# Fitting a minibinder to COMM domain-containing protein 1

The surface covered by the binder lay in the C-terminal part of COMM domain-containing protein 1, where a sheet of β-strands and a long helix present a broad, mostly hydrophobic face edged with charges. The binder was a 64-residue miniprotein with three helices and an N-terminal tail. All structures and binding outcomes here were computed, and none was measured.

Target sequence: MAAGELEGGKTLSGLLNALAQDTFHGYPGITEELLRSQLYPEVPPEEFRPFLAKMRGILKSIASADMDFNQLEAFLTAQTKKQGGITSDQAAVISKFWKSHKTKIRESLMNQSRWNSGLRGLSWRVDGKSQSRHSAQIHTPVAIIELELGKYGQESEFLCLEFDEVKVNQILKTLSEVEESISTLISQPN

Starting binder: RKRKRIKMDDDDALLLILFIIIGYKYGGNPNVEYVAKIIIEEELKDDSDIAEYIFDIFLSVFSR

A model of the two together, with the target as the first chain:
């Protein structure tokens, strides 16, 4: 990795602006190779791809949470402490970029979310389900999950789910299988 | 309080819950976003409206 080139702040500001155009404002024609060739021409594509993905993910996380100053500082500090994270110089550039672009990015995200469904709320509890056939009363635990779903600016829709122990175990098993698939695909060379 | 309820079969509901969990656990990792899209589209290849719906819900959690 050309670490000095990727750690520099000057081209990172340009990258963040281009990422915002691509990620939040919907401008076509902003490709990985265009960004690499114009902003990081000495970085090979296989090194640039994970760097670009990391920067896009950081911007998405900041924007979707609509972070205030304290949240932004804590988030970026955590990113500097992660293995394969960002440098303190990069965090400073990202912080400055967000403060100056937050309003326009927020407006773009609000427009996009008017048409996309989202999770607005989640509540859950565990109840005892009574079964009293044959003179035996059995209290079987069930998980009750209520999801509040909807598009920005529209009334919520609700999905209420009941999972017994068998279904919960199925969820956990399938989750493990999906996580293994994710880990395998992410570990493959780009 | 008048609530609009969504109906979803058990298998689709399972996938929805799975990707809500994945969204919370792996939020901000773009490689996971791409892989999640592929998995959802493969599992629901004959139900593209449901696949898009689940992916949108996943993104709303994942991008937080």
């Amino acid at each position: 990795m050309a670490a000095g080139e990727l750690e520099g702040g000057k081209t990172l500001s340009g990258l963040l602006n281009a990422l915002a155009q691509d990620t939040f404002h919907g401008y076509p024609g902003i490709t990985e190779e265009l960004l690499r060739s114009q902003l990081y021409p000495e970085v090979p594509p296989e090194e640039f791809r994970p760097f670009l993905a990391k920067m896009r993910g950081i911007l998405k996380s900041i924007a979707s949470a609509d972070m205030d100053f304290n949240q932004l500082e804590a988030f970026l500090t955590a990113q500097t402490k992660k293995q394969g994270g960002i440098t303190s110089d990069q965090a400073a550039v990202i912080s400055k970029f967000w403060k100056s672009h937050k309003t326009k990015i927020r407006e773009s995200l609000m427009n996009q979310s008017r048409w996309n469904s989202g999770l607005r709320g989640l509540s859950w509890r565990v109840d005892g389900k009574s079964q009293s056939r044959h003179s035996a009363q059995i209290h079987t635990p069930v998980a009750i999950i209520e999801l509040e779903l909807g598009k920005y600016g529209q009334e919520s829709e609700f999905l209420c789910l009941e999972f017994d122990e068998v279904k919960v175990n199925q969820i956990l098993k399938t989750l493990s299988e999906v996580e293994e698939s994710i880990s395998t695909l992410i570990s493959q060379p780009n | 309080r008048k609530r609009k309820r969504i109906k979803m079969d058990d298998d689709d509901a399972l996938l929805l819950i799975l990707f809500i969990i994945i969204g919370y656990k792996y939020g901000g990792n773009p490689n996971v976003e791409y892989v999640a899209k592929i998995i959802i589209e493969e599992e629901l290849k004959d139900d593209s409206d449901i696949a898009e719906y689940i992916f949108d819900i996943f993104l709303s959690v994942f991008s937080r």

Residues numbered up to 64 belong to the binder, and those above 100 to the target. In the starting model, the tail ran beside target residues E157 to L159. Helix 1 lay between the sheet and the target helix, helix 2 met that helix's far end, and helix 3 covered S117 to L119. Each candidate was compared with the reference, the best design up to that point.

## Candidate 1: I20→Y + Y26→E

Given I20→Y + Y26→E, the binder was predicted to bind far worse than the starting reference. The model could not place it reliably, so there were no new contacts to read. I20 had rested on target L119 and L147, where tyrosine may have been too bulky. Y26 had hydrogen-bonded to E179, which a glutamate would probably repel.

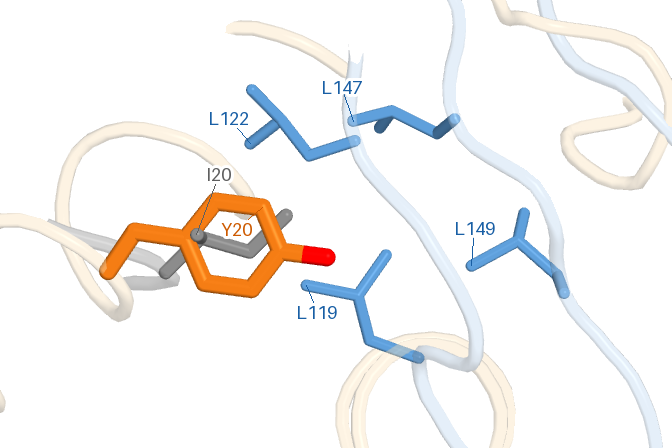
I20→Y overlaid on the earlier pose near target L119, L122, L147 and L149, with the old side chain gray, the new one orange and target residues blue. Here and below, any dashes link polar atoms that lie close in one sampled model; the description keeps to bonds found in a majority of the models.

## Candidate 2: D10→E + L14→E + N31→K + R64→Q

With D10→E + L14→E + N31→K + R64→Q, predicted binding went up, and this became the reference. D10 had only grazed target K167, whereas the longer E10 formed a salt bridge with it. E14 also paired with K167, keeping leucine's contact with I171 and trading Q170 for F163. K31 stayed against I186 and added a hydrogen bond to its backbone, while Q64 gave up arginine's bond to the L119 backbone. The new polar contacts plausibly helped, but their shares could not be separated.

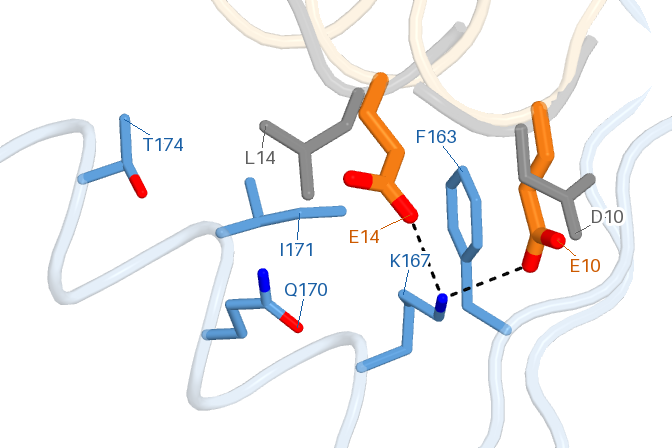
L14→E and D10→E with target F163, K167, Q170, I171 and T174.

## Candidate 3: E14→K + Q64→N

The computed effect of E14→K + Q64→N on binding was neutral, and the reference stood. K14 lost the salt bridge and the F163 contact, but still lay against K167 and I171 and hydrogen-bonded to Q170. Neither residue at 64 engaged the target steadily. That a charge reversal was tolerated suggested the salt bridge from position 14 was dispensable.

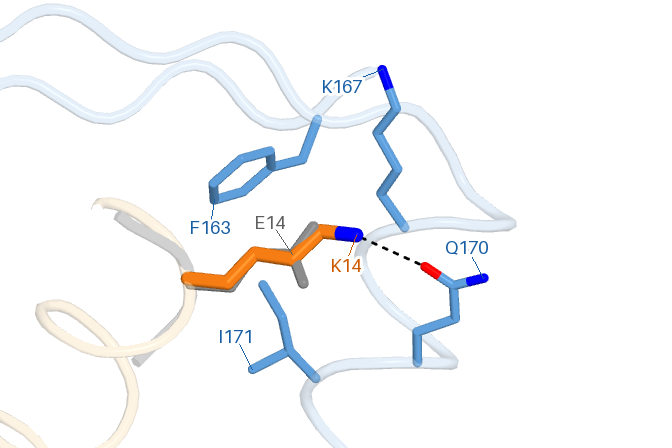
E14→K with target F163, K167, Q170 and I171.

## Candidate 4: F62→T + S63→N

Edited by F62→T + S63→N, the binder was expected to bind about as strongly, and the changes were set aside. Both positions sat at the end of helix 3, without lasting target contacts before or after. Elsewhere, K25 stopped packing against E179 and K31 lost its bond to the I186 backbone, apparently at little cost.

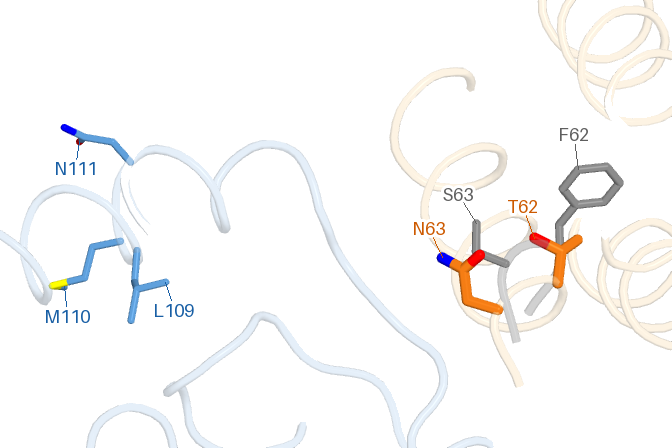
S63→N and F62→T with target L109, M110 and N111.

## Candidate 5: A13→I + Y26→H + I39→M + Y53→V

It seemed that A13→I + Y26→H + I39→M + Y53→V left predicted affinity about where it was, so the reference stayed. I13 still met L161, and H26 preserved both the hydrogen bond and the packing with E179. M39 reached S181 and I182, where isoleucine had only brushed V178, while V53 nearly let go of S117. The binder shifted, and the tail lost R3's hold on E146 and F158 and K4's packing on E157. Gains and losses may have cancelled.

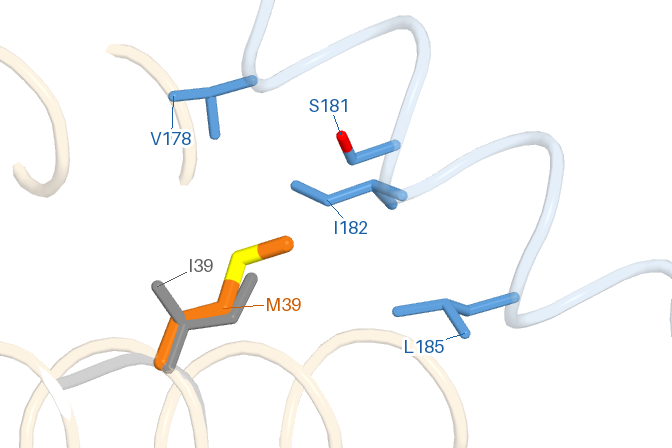
I39→M with target V178, S181, I182 and L185, the old binder overlaid on the new pose.

## Candidate 6: I17→W + Y53→L

Following I17→W + Y53→L, predicted binding was reduced, and neither change was kept. I17, in the middle of helix 1, had nestled among I145, L147, L161 and F163. Tryptophan reached L122 but left L147, and nearby A13 came off L161, as though the large ring propped the helix away from the sheet. L53 also lost tyrosine's contact with S117.

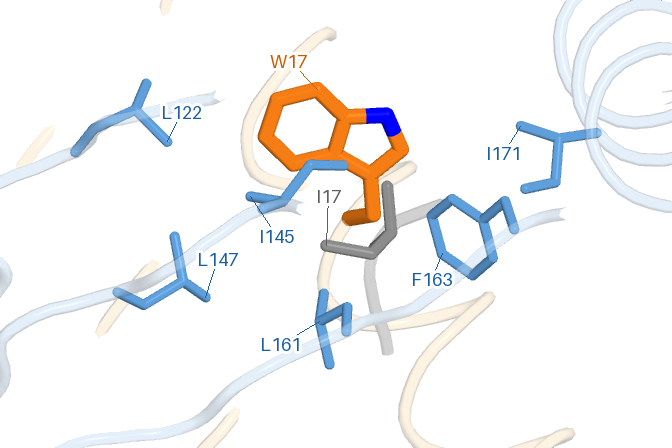
I17→W with target L122, I145, L147, L161, F163 and I171.

## Candidate 7: I20→M + I21→V

Given I20→M + I21→V, the binder was predicted to bind worse, and the reference held. M20 still touched L119 and L147, and V21 still touched L175, so the direct contacts explained little. Farther off, Y53 gained L149, but the E10–K167 salt bridge and the I17–L147 and V35–I182 contacts disappeared. Small differences in shape may have unsettled helix 1.

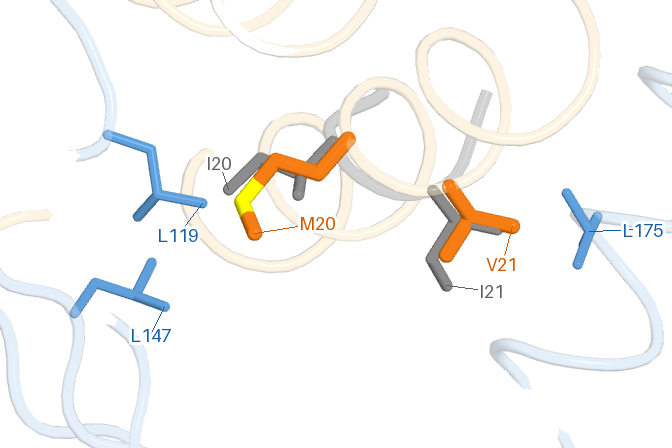
I20→M and I21→V with target L119, L147 and L175.

## Candidate 8: I6→F + Q64→E

With I6→F + Q64→E, computed binding went down, and the pair was dropped. I6 had packed against E157 and L159 while its backbone hydrogen-bonded to that of F158. F6 kept none of this, and position 64 remained free of the target. β-branched residues favor extended backbones, so isoleucine probably suited this strand-like pairing better.

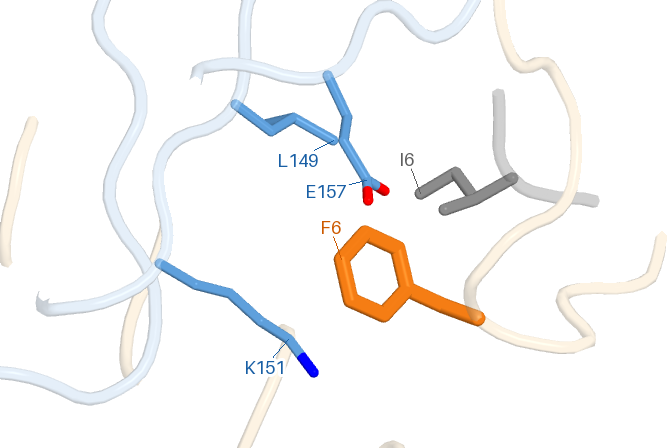
I6→F with target L149, K151 and E157, the old binder overlaid on the new pose.

## Candidate 9: R5→Y + F55→Y

The predicted effect of R5→Y + F55→Y was favorable, and both changes entered the reference. R5, in the tail, had scarcely reached F158. Y5 lay against E146, F158 and C160 and hydrogen-bonded to E146, a sensible use of a ring with a polar tip on a mixed surface. Position 55 had no steady target contact either way, making Y5 the likelier contributor, although it was not tested alone.

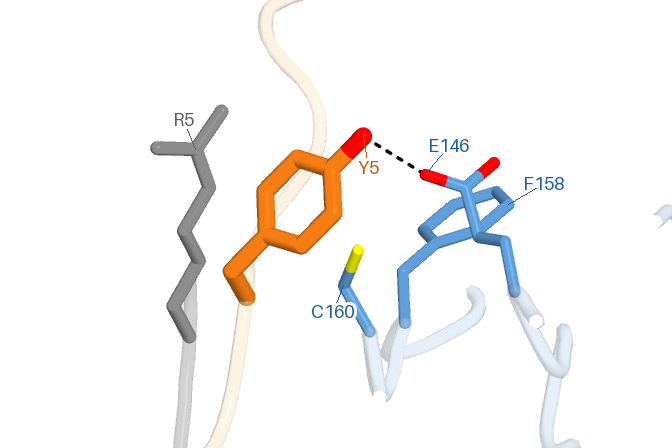
R5→Y with target E146, F158 and C160.

## Candidate 10: R3→K + I6→G + E14→D + I21→S

Edited by R3→K + I6→G + E14→D + I21→S, the binder was expected to bind much less strongly, and was discarded. D14 kept the salt bridge to K167, and S21 still met L175, though serine offers little nonpolar surface. The pose moved and the tail came loose: K3 lost E146 and F158, G6 lost its hold on the strand, and K4 and Y5 lost their polar bonds. That release, perhaps encouraged by flexible glycine, seemed the likeliest cause.

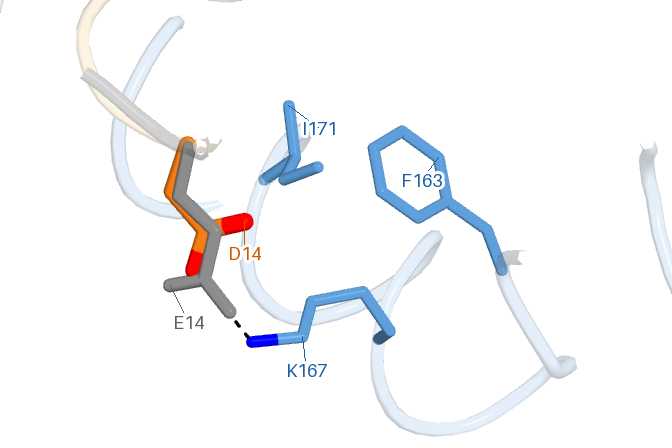
E14→D with target F163, K167 and I171, the old binder overlaid on the new pose.

## Candidate 11: I17→L + L18→W

It appeared that I17→L + L18→W left modelled affinity much lower, so the reference remained. L17 kept I145 and F163 but lost L147 and L161, suggesting that shape mattered here as well as size. W18 added I171 to leucine's contacts with T174 and L175, but its bulk may have displaced helix 1, since Y26 stopped packing against E179.

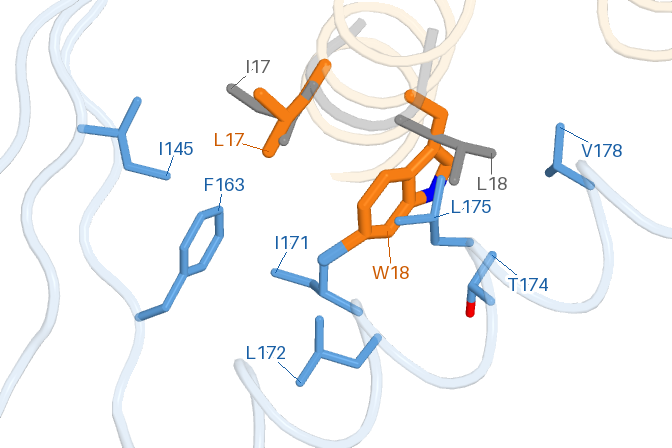
I17→L and L18→W with target I145, F163, I171, L172, T174, L175 and V178.

## Candidate 12: F19→M + Y26→L

Following F19→M + Y26→L, modelled binding was weaker, and the changes were not retained. M19 gave up only a glancing contact with V178. L26, unable to hydrogen-bond through its side chain, left E179 for I182, which I22 no longer touched. With histidine tolerated earlier, this pointed to a preference for a hydrogen-bond donor at 26.

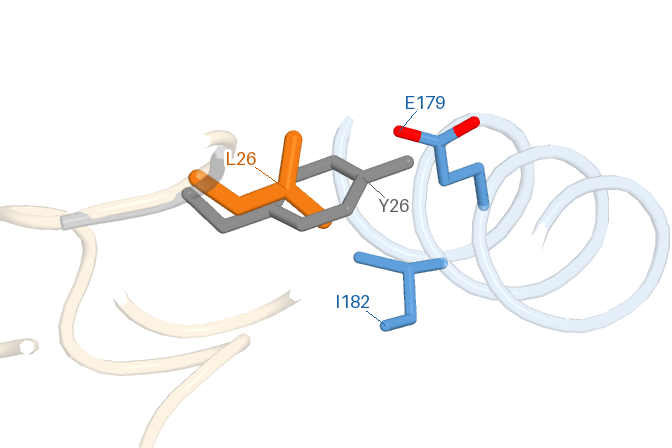
Y26→L with target E179 and I182, the old binder overlaid on the new pose.

## Candidate 13: L18→M + Y26→D

Given L18→M + Y26→D, the binder was predicted to bind far worse, and the reference was unchanged. M18 kept T174 and L175, but D26 lost E179 and found no other partner. A13 and L16 also came away from L161 and L147. As in the first candidate, repulsion between an acid at 26 and E179 was a plausible explanation, though methionine may have contributed.

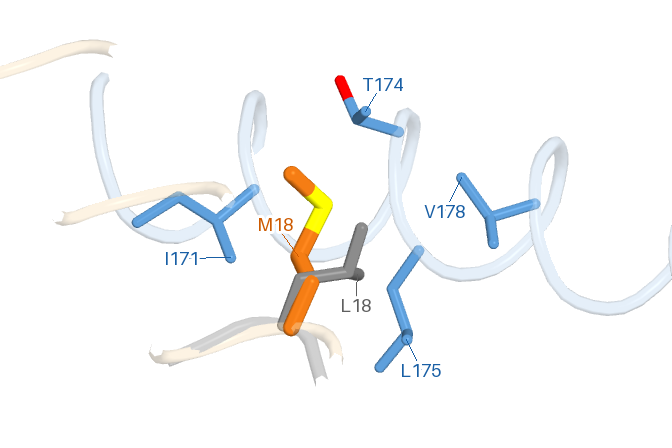
L18→M with target I171, T174, L175 and V178.

## Candidate 14: E14→M + D56→P

With E14→M + D56→P, predicted binding fell, and both were left behind. M14 exchanged the salt bridge to K167 for packing on I171. Position 56 only skimmed the target in either form, and a new E52–K151 salt bridge came with the loss of V35's contact with I182. Since lysine had been tolerated at 14, I suspected the proline, which interrupts backbone hydrogen bonding and could have distorted helix 3.

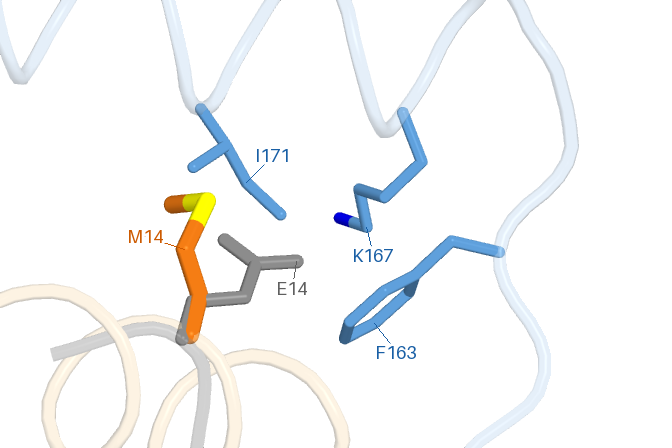
E14→M with target F163, K167 and I171.

## Candidate 15: E14→Q + L18→I

The computed verdict on E14→Q + L18→I was favorable, making this the reference. Q14 gave up the salt bridge to K167 and settled against I171. I18 kept T174 and L175 and added V178, while F19 closed onto V178 and I39 onto S181 and I182. The pair seemed to seat the binder more snugly along the target helix, though neither change could claim that alone.

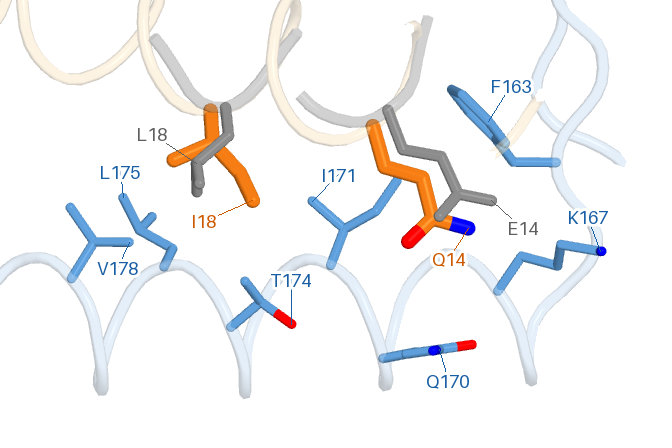
L18→I and E14→Q with target F163, K167, Q170, I171, T174, L175 and V178.

## Candidate 16: Q14→L + L16→E + I20→F + I57→L

Edited by Q14→L + L16→E + I20→F + I57→L, the binder was expected to bind much less strongly, and was rejected. No dependable pose emerged. Leucine at 14 had been accommodated in the starting design, which cast suspicion on the other changes. E16 put a charge where leucine had covered L147, F20 brought another ring to the L119 and L147 patch, and L57 reshaped the side chain that had covered S117, G118 and L149.

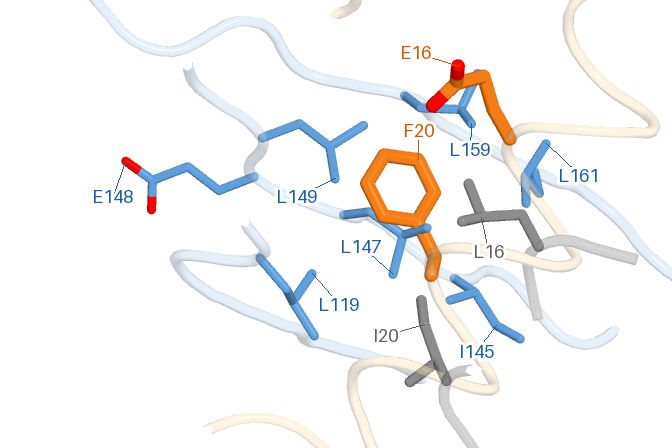
I20→F and L16→E overlaid on the earlier pose near target L119, I145, L147, L149, L159 and L161.

## Candidate 17: I18→V + Y34→K + V35→I + E52→M

It seemed that I18→V + Y34→K + V35→I + E52→M left computed affinity roughly unchanged, so the reference stayed. V18 retained T174, L175 and V178, and I35 retained I182, L185 and I186. Positions 34 and 52 stayed clear of the target. Despite small contact changes elsewhere, either β-branched residue apparently served at 18 and 35.

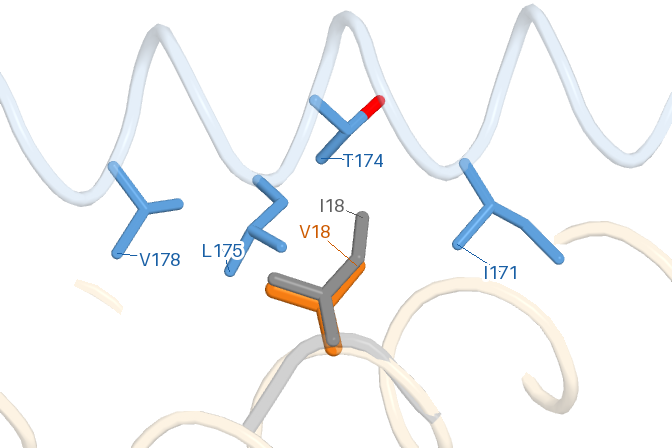
I18→V with target I171, T174, L175 and V178.

## What the target wanted from a binder

The best design was candidate 15, with a confidently modelled interface and far better predicted binding than the start. Relative to that start, it carried R5→Y + D10→E + L14→Q + L18→I + N31→K + F55→Y + R64→Q.

Final binder: RKRKYIKMDEDDAQLLIIFIIIGYKYGGNPKVEYVAKIIIEEELKDDSDIAEYIYDIFLSVFSQ

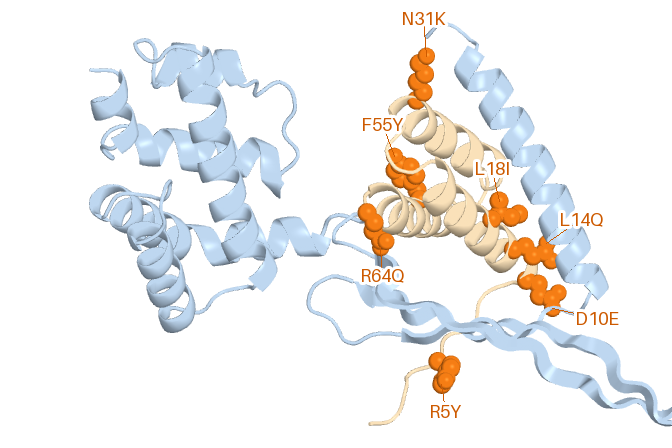
The final complex, with the target pale blue, the binder pale orange and side chains that differ from the start as orange spheres.

Because changes always came in groups, single-position preferences remained inferences. The predictions favored a closely fitted aliphatic core on helix 1: L16, I17 and I20 against the sheet, I21 and I22 against the target helix, and isoleucine or valine at 18. V32, V35 and I39 extended the hydrophobic cover toward the target's C-terminus, while I57 and V61 covered the sheet's edge around L119.

Around that core, the predictions favored an anchored tail, with K4 and I6 paired to the F158 backbone and R3 and Y5 engaging E146. They also favored glutamate at 10 facing K167 and a donor ring, tyrosine or histidine, at 26 facing E179. Position 14 accepted glutamine, glutamate or lysine, and 34, 52, 62 and 63 appeared permissive.

The changes to avoid, as far as the predictions went, were aromatic bulk at 17, 18 or 20, an acid at 16 or 26, proline within helix 3, and any replacement of I6 that loosened the tail.